The target was the IacB protein: MHRVLFCIGINQNFMNATAEEGKQVWQAFSQMMQGIDELPGVTILGIMDDDRIMVGPSATAPWTAYIMADVPDYEAVVTACNFFRTIPVGDGTYKLWKYARVEARIGRELVVPE

The starting antibody Fv, with heavy (H:) and light (L:) chains each numbered sequentially, was: VH: EVQLVESGGGLVQPGGSLRLSCAASGYTFRIEDLNWVRQAPGKGLEWVGWINPILKIKTYAADFKRRFTFSLDTSKSTAYLQMNSLRAEDTAVYYCAKESDSFDVDLFYIDVWGQGTLVTVSS VL: DIQLTQSPSSLSASVGDRVTITCSASQDIDQYLNWYQQKPGKAPKVLIYFASKLQSGVPSRFSGSGSGTDFTLTISSLQPEDFATYYCQQDFFADRTFGQGTKVEIK

A model of the two together, with the target as the first chain:
């Protein structure tokens, strides 16, 4: 069992999307979230959109959304990320990865010493 | 070692139906897309579509979505291609083929192919 | 729908020749192009993925290049086992398309 942080960044294709295209991207994102939740042995612990404000050093990272989950094996992590390459958007001309990218941080529960 | 073995091909009359099987060994269907690809005698490769076992999404190339249906039996590690209303132009070797399982999520390619099963549709 | 056009459709070459096959996409597909080799009576096998990455076990005489719409497969010094049909295949769009193939024959 691994503690995983899926880091998701939207790109310029999403930023330039029409309202209708954006709606279709959100539908595909919803399918991706459902796919992760339905992976055998996966438990989603939390999801976050970082659209409020940054406090701290002004280091820049491409990520804007985060999914924390417990995941049973590395293959499940790869599968979850590959949903971005599998799920069609709208009429199926493009897949979700056209609009967003994903990386995974694979680790374990942080245990703070007493 | 991952292996895919197609079966169920044979001679069928036009208008008939046939179900192809794709048995997997050395892995269980869990995460990778399973592709169906066909090749008419002396012709090139033609993608028929794929099924994702987790998402339950089935994507068919436009020419096949009305007559062909994909399914999975995960307990038997077997995928199926149901073909209906068969025509002479459906005569081909049919391959099932597994998507890559690379940790590099930007890389999709078909890495394991079966040996194919011949479907002949003739009057 | 996206089309992949390979050129040439066939070629004749001698052992030791440098062989170049092109694949042109009807739309920008970035680097999401794969190359497969198929010998008569056999299933295809992948040679190159992501335009230029060599699959494990594939000899280094094979190389791929390109991005956007124009892609090239090169065999630097043709060997007897390289006489086969080569296919490009895109994975940018949901419909995965193959090129029509390029047959490489002995001269």
């Amino acid at each position: 069992m691994h503690r995983v942080l899926f880091c998701i960044g939207i790109n310029q294709n999403f930023m330039n999307a029409t309202a209708e295209e954006g709606k279709q991207v959100w539908q595909a994102f919803s399918q991706m979230m459902q796919g992760i939740d339905e992976l055998p042995g996966v438990t989603i612990l939390g999801i976050m959109d970082d659209d409020r404000i940054m406090v701290g050093p002004s280091a820049t990272a491409p990520w804007t959304a985060y999914i924390m989950a417990d995941v049973p094996d590395y293959e499940a992590v790869v599968t979850a990320c590959n949903f971005f390459r599998t799920i069609p958007v709208g009429d199926g001309t493009y897949k979700l990865w056209k609009y967003a990218r994903v990386e995974a941080r694979i680790g374990r529960e942080l245990v703070v010493p007493e | 070692e991952v292996q895919l073995v197609e079966s169920g091909g044979g001679l069928v009359q036009p208008g008939g139906s046939l179900r192809l099987s794709c048995a997997a060994s050395g892995y269980t269907f869990r995460i990778e897309d399973l592709n169906w690809v066909r090749q008419a005698p002396g012709k090139g490769l033609e993608w028929v579509g794929w099924i994702n076992p987790i998402l339950k999404i089935k994507t068919y190339a436009a020419d096949f979505k009305r007559r062909f249906t994909f399914s999975l039996d995960t307990s038997k590690s077997t995928a199926y291609l149901q073909m209906n209303s068969l025509r002479a132009e459906d005569t081909a070797v049919y391959y099932c083929a597994k998507e890559s399982d690379s940790f590099d999520v930007d890389l999709f390619y078909i890495d394991v192919w079966g040996q194919g099963t011949l479907v002949t549709v003739s009057s | 729908d996206i089309q992949l056009t390979q050129s040439p459709s066939s070629l004749s070459a001698s052992v030791g020749d440098r062989v170049t096959i092109t694949c042109s996409a009807s739309q920008d597909i970035d680097q999401y192009l794969n190359w497969y080799q198929q010998k008569p009576g056999k299933a295809p096998k992948v040679l190159i993925y992501f335009a230029s990455k060599l699959q494990s076990g594939v000899p280094s005489r094979f190389s791929g290049s390109g991005s956007g719409t124009d892609f090239t497969l090169t065999i630097s010094s043709l060997q007897p086992e390289d006489f086969a049909t080569y296919y490009c295949q895109q994975d940018f769009f949901a419909d995965r398309t193959f090129g029509q193939g390029t047959k490489v024959e002995i001269k």

All structures and binding effects were computed, and none was tested experimentally.

Trial 1 replaced R with K at position H:30, which formed a salt bridge with target E75, and F with N at H:108, which lay against N82 and R85. Predicted affinity fell. No reliable pose emerged, leaving the cause unclear, and the starting design remained the baseline.

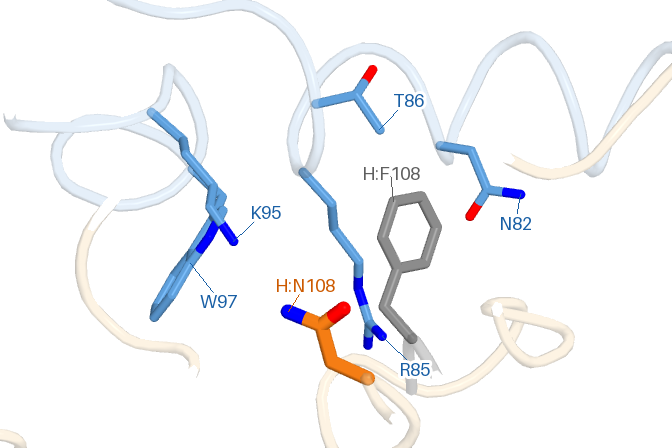
F to N at H:108 is shown near N82 and R85, with the old side chain gray, the new one orange and target residues blue. Dashes in these pictures mark polar contacts in a single prediction; the text follows the consensus of the predictions, so the two can differ.

Trial 2 changed I to R at H:57, which grazed Q31 and I87, and D to N at L:91, which formed salt bridges and backbone hydrogen bonds with R85 and K95. The pair was predicted to destabilize the complex and was dropped. The pose was uncertain, but losing the charge facing these basic residues may have contributed.

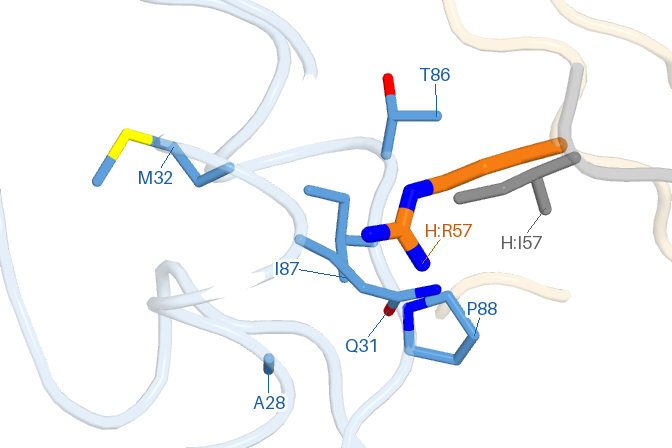
I to R at H:57 is overlaid on the earlier pose near Q31 and I87.

Trial 3 introduced I to Y at H:31, which touched E75 and T79, and I to H at H:54, which touched L39 and F83. Predicted affinity rose sharply, and both replacements entered the baseline. H:Y31 additionally reached L39 and A76, while H:H54 added contact with E38 and G35, including a hydrogen bond to the G35 backbone. H:R30 also met P40. The rings probably covered more surface, though their contributions were not separated.

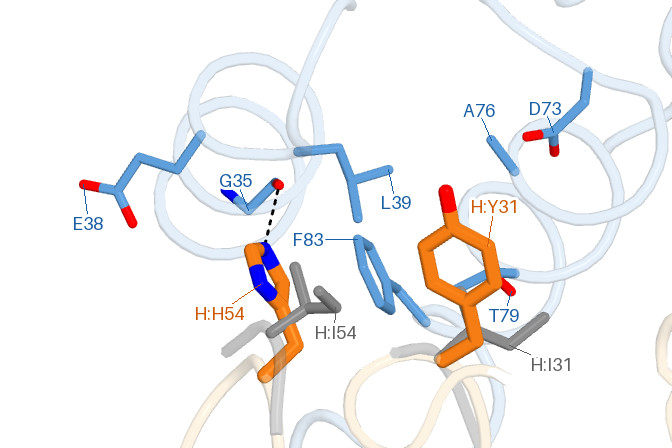
I to Y at H:31 and I to H at H:54 are shown with G35, L39, T79 and F83.

Trial 4 exchanged D for W at H:33, a hydrogen-bond partner of T86, and L for F at H:55, which nestled against F83, T86 and I87. The combination was predicted to be strongly deleterious and was discarded. No dependable pose was obtained; the bulkier rings may have crowded T86.

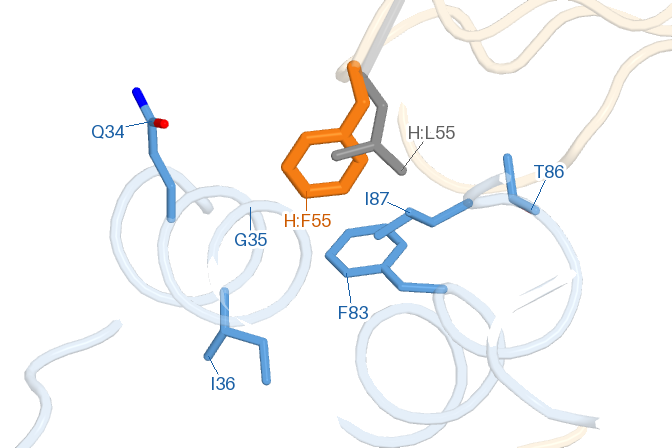
L to F at H:55 is superimposed on the earlier pose beside F83, T86 and I87.

Trial 5 changed only I to F at H:57, by then resting on I87 and P88. Predicted affinity decreased greatly, so isoleucine stayed. The ring kept those contacts and added Q31, but L:R96 came close to the like-charged K95. An unfavorable shift of the binder may have outweighed the added surface.

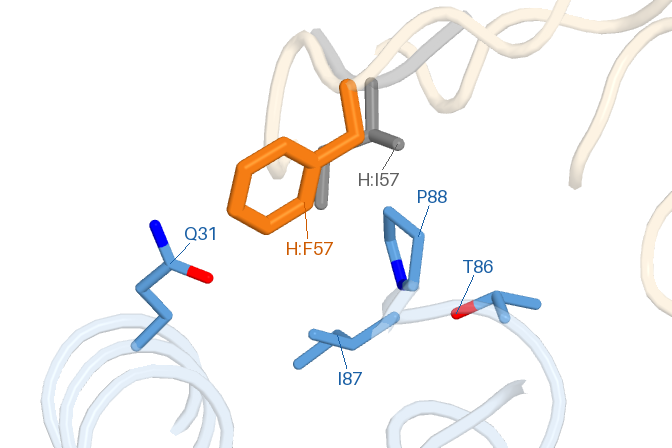
I to F at H:57 is shown with Q31, I87 and P88.

Trial 6 combined L to Y at H:55, in the F83, T86 and I87 patch, with S to F at H:100, which brushed N82. These replacements were expected to hurt badly and were not kept. The pose was unresolved, but a second loss involving a ring at H:55 suggested limited room there.

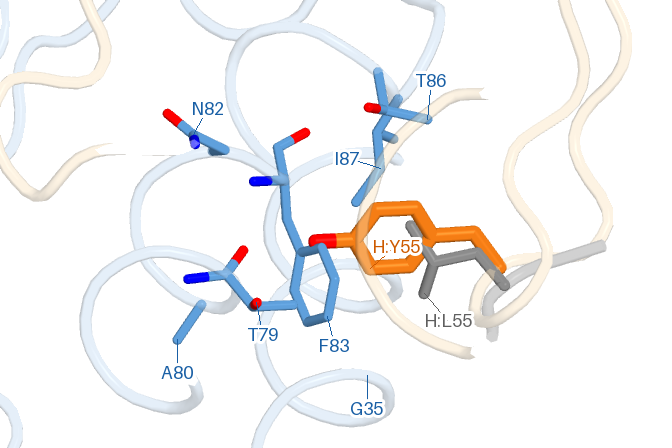
L to Y at H:55 is laid onto the earlier pose near F83, T86 and I87.

Trial 7 tested D to N at H:33, the residue hydrogen-bonded to T86. This was predicted to stabilize the complex greatly and became the baseline. The bond persisted and H:H54 lost its packing against G35, so contacts did not explain the gain. A neutral amide plausibly cost less to shield from water than a carboxylate.

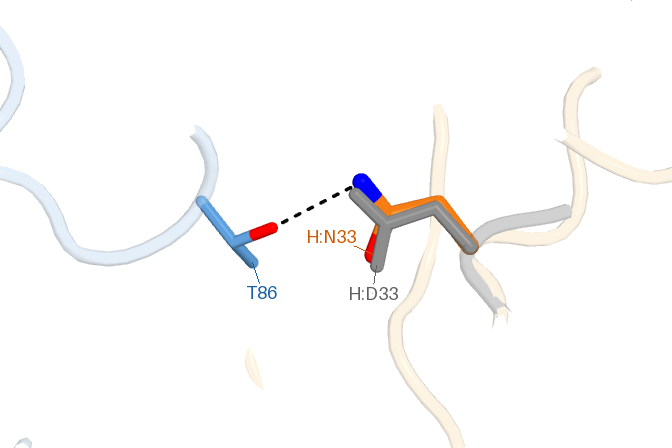
D to N at H:33 is shown beside T86.

Trial 8 substituted E for F at L:92, which leaned on W97. The replacement was predicted to be neutral and was not adopted. Glutamate formed a salt bridge with K98, while L:Y32 gained a hydrogen bond to W97 and L:D91 engaged K95. These polar gains apparently only offset the lost aromatic contact.

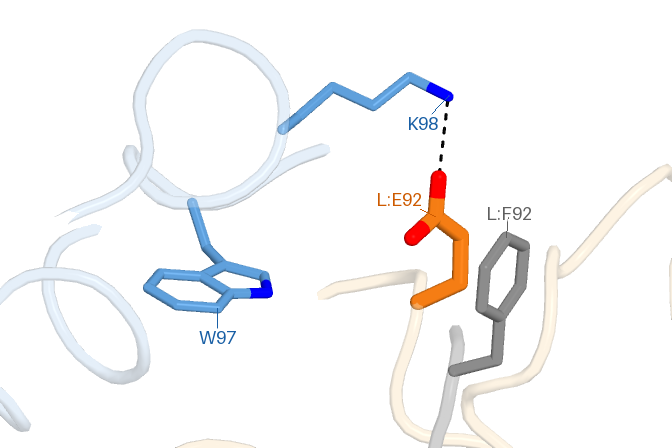
F to E at L:92 is shown with W97 and K98.

Trial 9 changed D to F at both H:101 and H:106. The former skimmed V78; the latter lay against R85, made backbone hydrogen bonds with N82 and R85, and paired with R101. Predicted affinity fell steeply, and the baseline stood. H:F101 contacted V78 and H:F106 met C81 and V102, but H:V105 left V78 and C81. Losing the polar contacts of H:D106 probably disturbed this CDR-H3 loop.

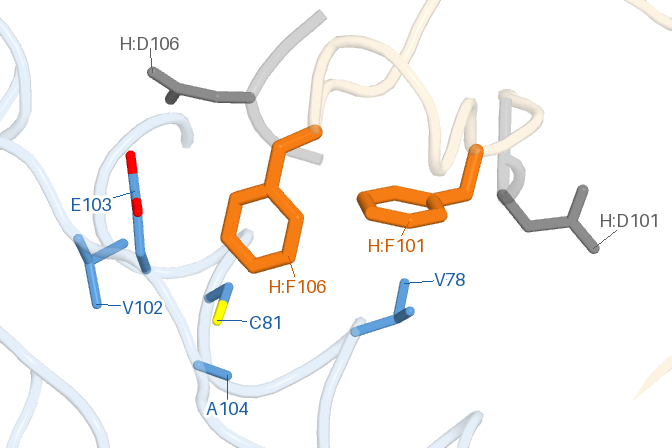
D to F at H:101 and H:106 is shown near V78, C81 and V102, with the old binder laid onto the new pose.

Trial 10 paired N to A at H:33, the partner of T86, with D to F at H:106, which engaged N82, R85 and R101. The variant was predicted to be highly destabilizing and was set aside. H:A33 made no lasting contact; H:F106 kept the backbone bonds and reached V102 but lost the R101 salt bridge. Either missing polar interaction could have mattered.

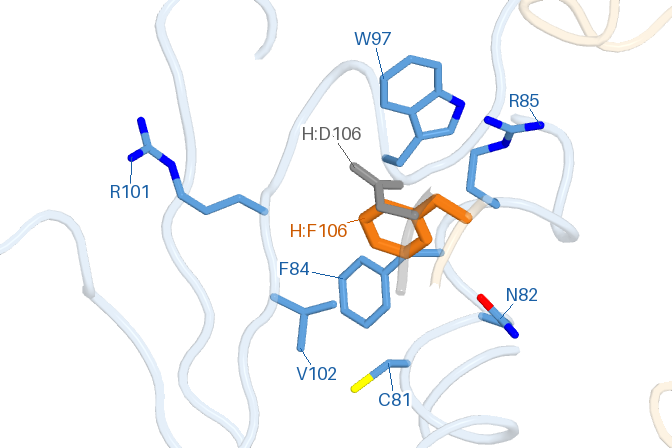
D to F at H:106 is shown among N82, R85, R101 and V102.

Trial 11 made D to S at H:106, next to N82, R85 and R101, and F to I at H:108, which covered N82 and R85. Predicted affinity decreased, leaving the baseline unchanged. Serine had no persistent contact, isoleucine retained only R85, and L:D91 lost its backbone bond to R85 while engaging K95. A looser grip around R85 was a likely cause.

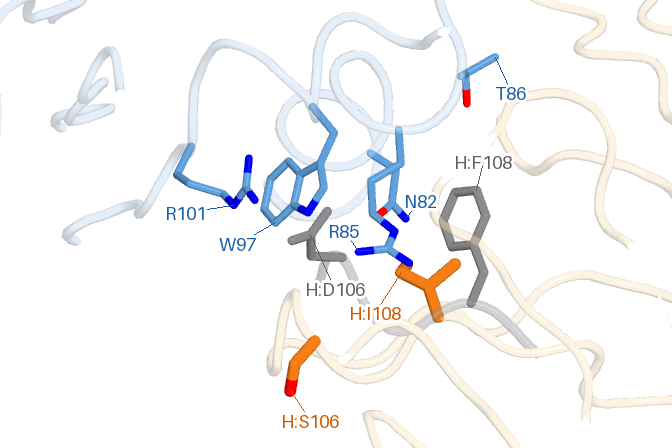
D to S at H:106 and F to I at H:108 are shown with N82, R85 and R101.

Trial 12 joined D to F at H:101, marginally touching V78, with F to N at H:108, against N82 and R85. The pair was predicted to be beneficial and was carried forward. H:F101 spread over E75, V78 and T79, and H:N108 hydrogen-bonded to R85. H:T28 gained a hydrogen bond to E75, and H:Y31 a backbone bond to T79. Fuller helix coverage and less negative charge near E75 probably helped. Both replacements had appeared in losing pairs, suggesting that their effects depended on context.

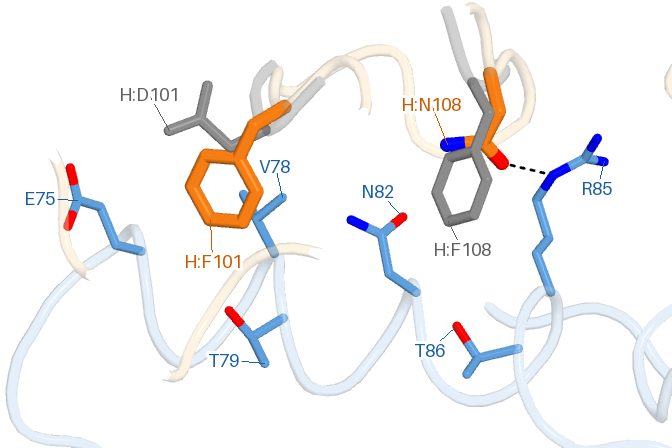
D to F at H:101 and F to N at H:108 are shown with E75, V78, T79 and R85.

Trial 13 changed N to I at H:33, bonded to T86, and F to L at H:103, which rested on Y74 and V78. Predicted affinity dropped markedly, and neither was retained. Isoleucine touched T86 without hydrogen bonding, and leucine kept only V78. Both losses plausibly contributed.

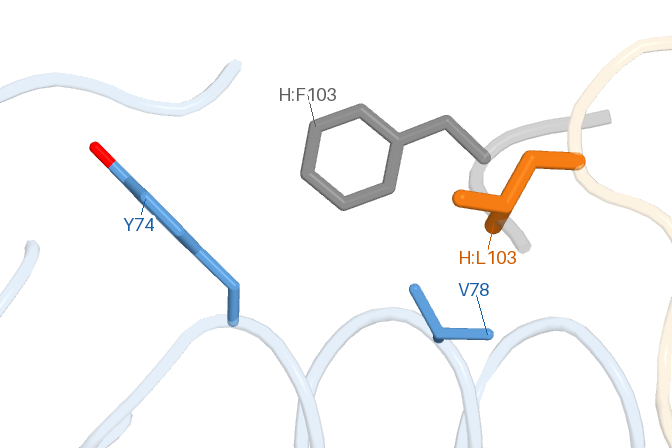
F to L at H:103 is shown beside Y74 and V78.

Trial 14 introduced S to Q at H:102, which grazed V78, and D to A at H:106, then making only a backbone hydrogen bond with R85. The pair was expected to hurt severely and was rejected. Glutamine found no stable partner, alanine scarcely reached R85, and H:F101 and H:Y31 lost contacts. L:R96 also approached K95. Aspartate may have helped hold the loop in place.

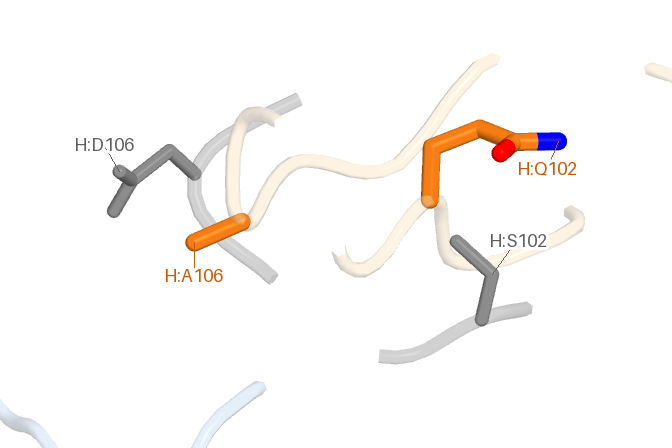
D to A at H:106 and S to Q at H:102 are shown with no target residue near enough to draw.

The best design came from trial 12 and carried H:Y31, H:N33, H:H54, H:F101 and H:N108. Its modeled interface was confident, and its predicted affinity far exceeded that of the start: VH: EVQLVESGGGLVQPGGSLRLSCAASGYTFRYENLNWVRQAPGKGLEWVGWINPHLKIKTYAADFKRRFTFSLDTSKSTAYLQMNSLRAEDTAVYYCAKESFSFDVDLNYIDVWGQGTLVTVSS VL: DIQLTQSPSSLSASVGDRVTITCSASQDIDQYLNWYQQKPGKAPKVLIYFASKLQSGVPSRFSGSGSGTDFTLTISSLQPEDFATYYCQQDFFADRTFGQGTKVEIK

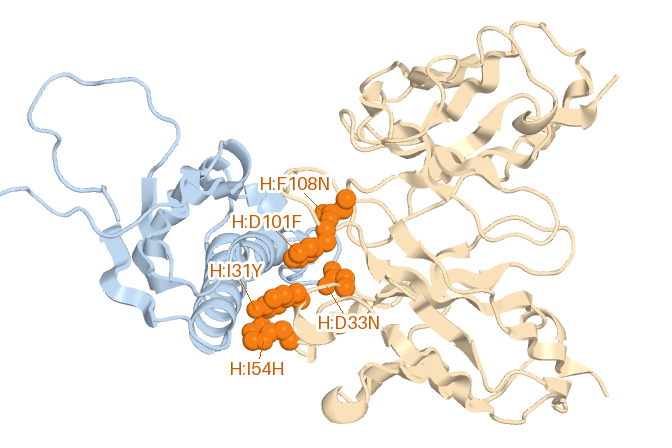
The final complex is shown with the target pale blue, the binder pale orange and replaced side chains as orange spheres.

Overall, the predictions favored aromatic residues at H:31, H:101 and H:103 over the Y74 to T79 surface, and histidine at H:54 beside G35 and L39. T86 was best matched by a small, neutral hydrogen-bonding residue at H:33, and the patch around I87 by aliphatic residues at H:55 and H:57. Around R85 and K95, they favored aspartate at H:106 and L:91 and asparagine at H:108, while L:92 accepted either phenylalanine or glutamate. They argued against rings at H:55 or H:57, nonpolar residues at H:33, and loss of the aspartates at H:106 and L:91. Only the preferences for H:N33 over aspartate and H:I57 over phenylalanine were isolated; the others rested on paired replacements.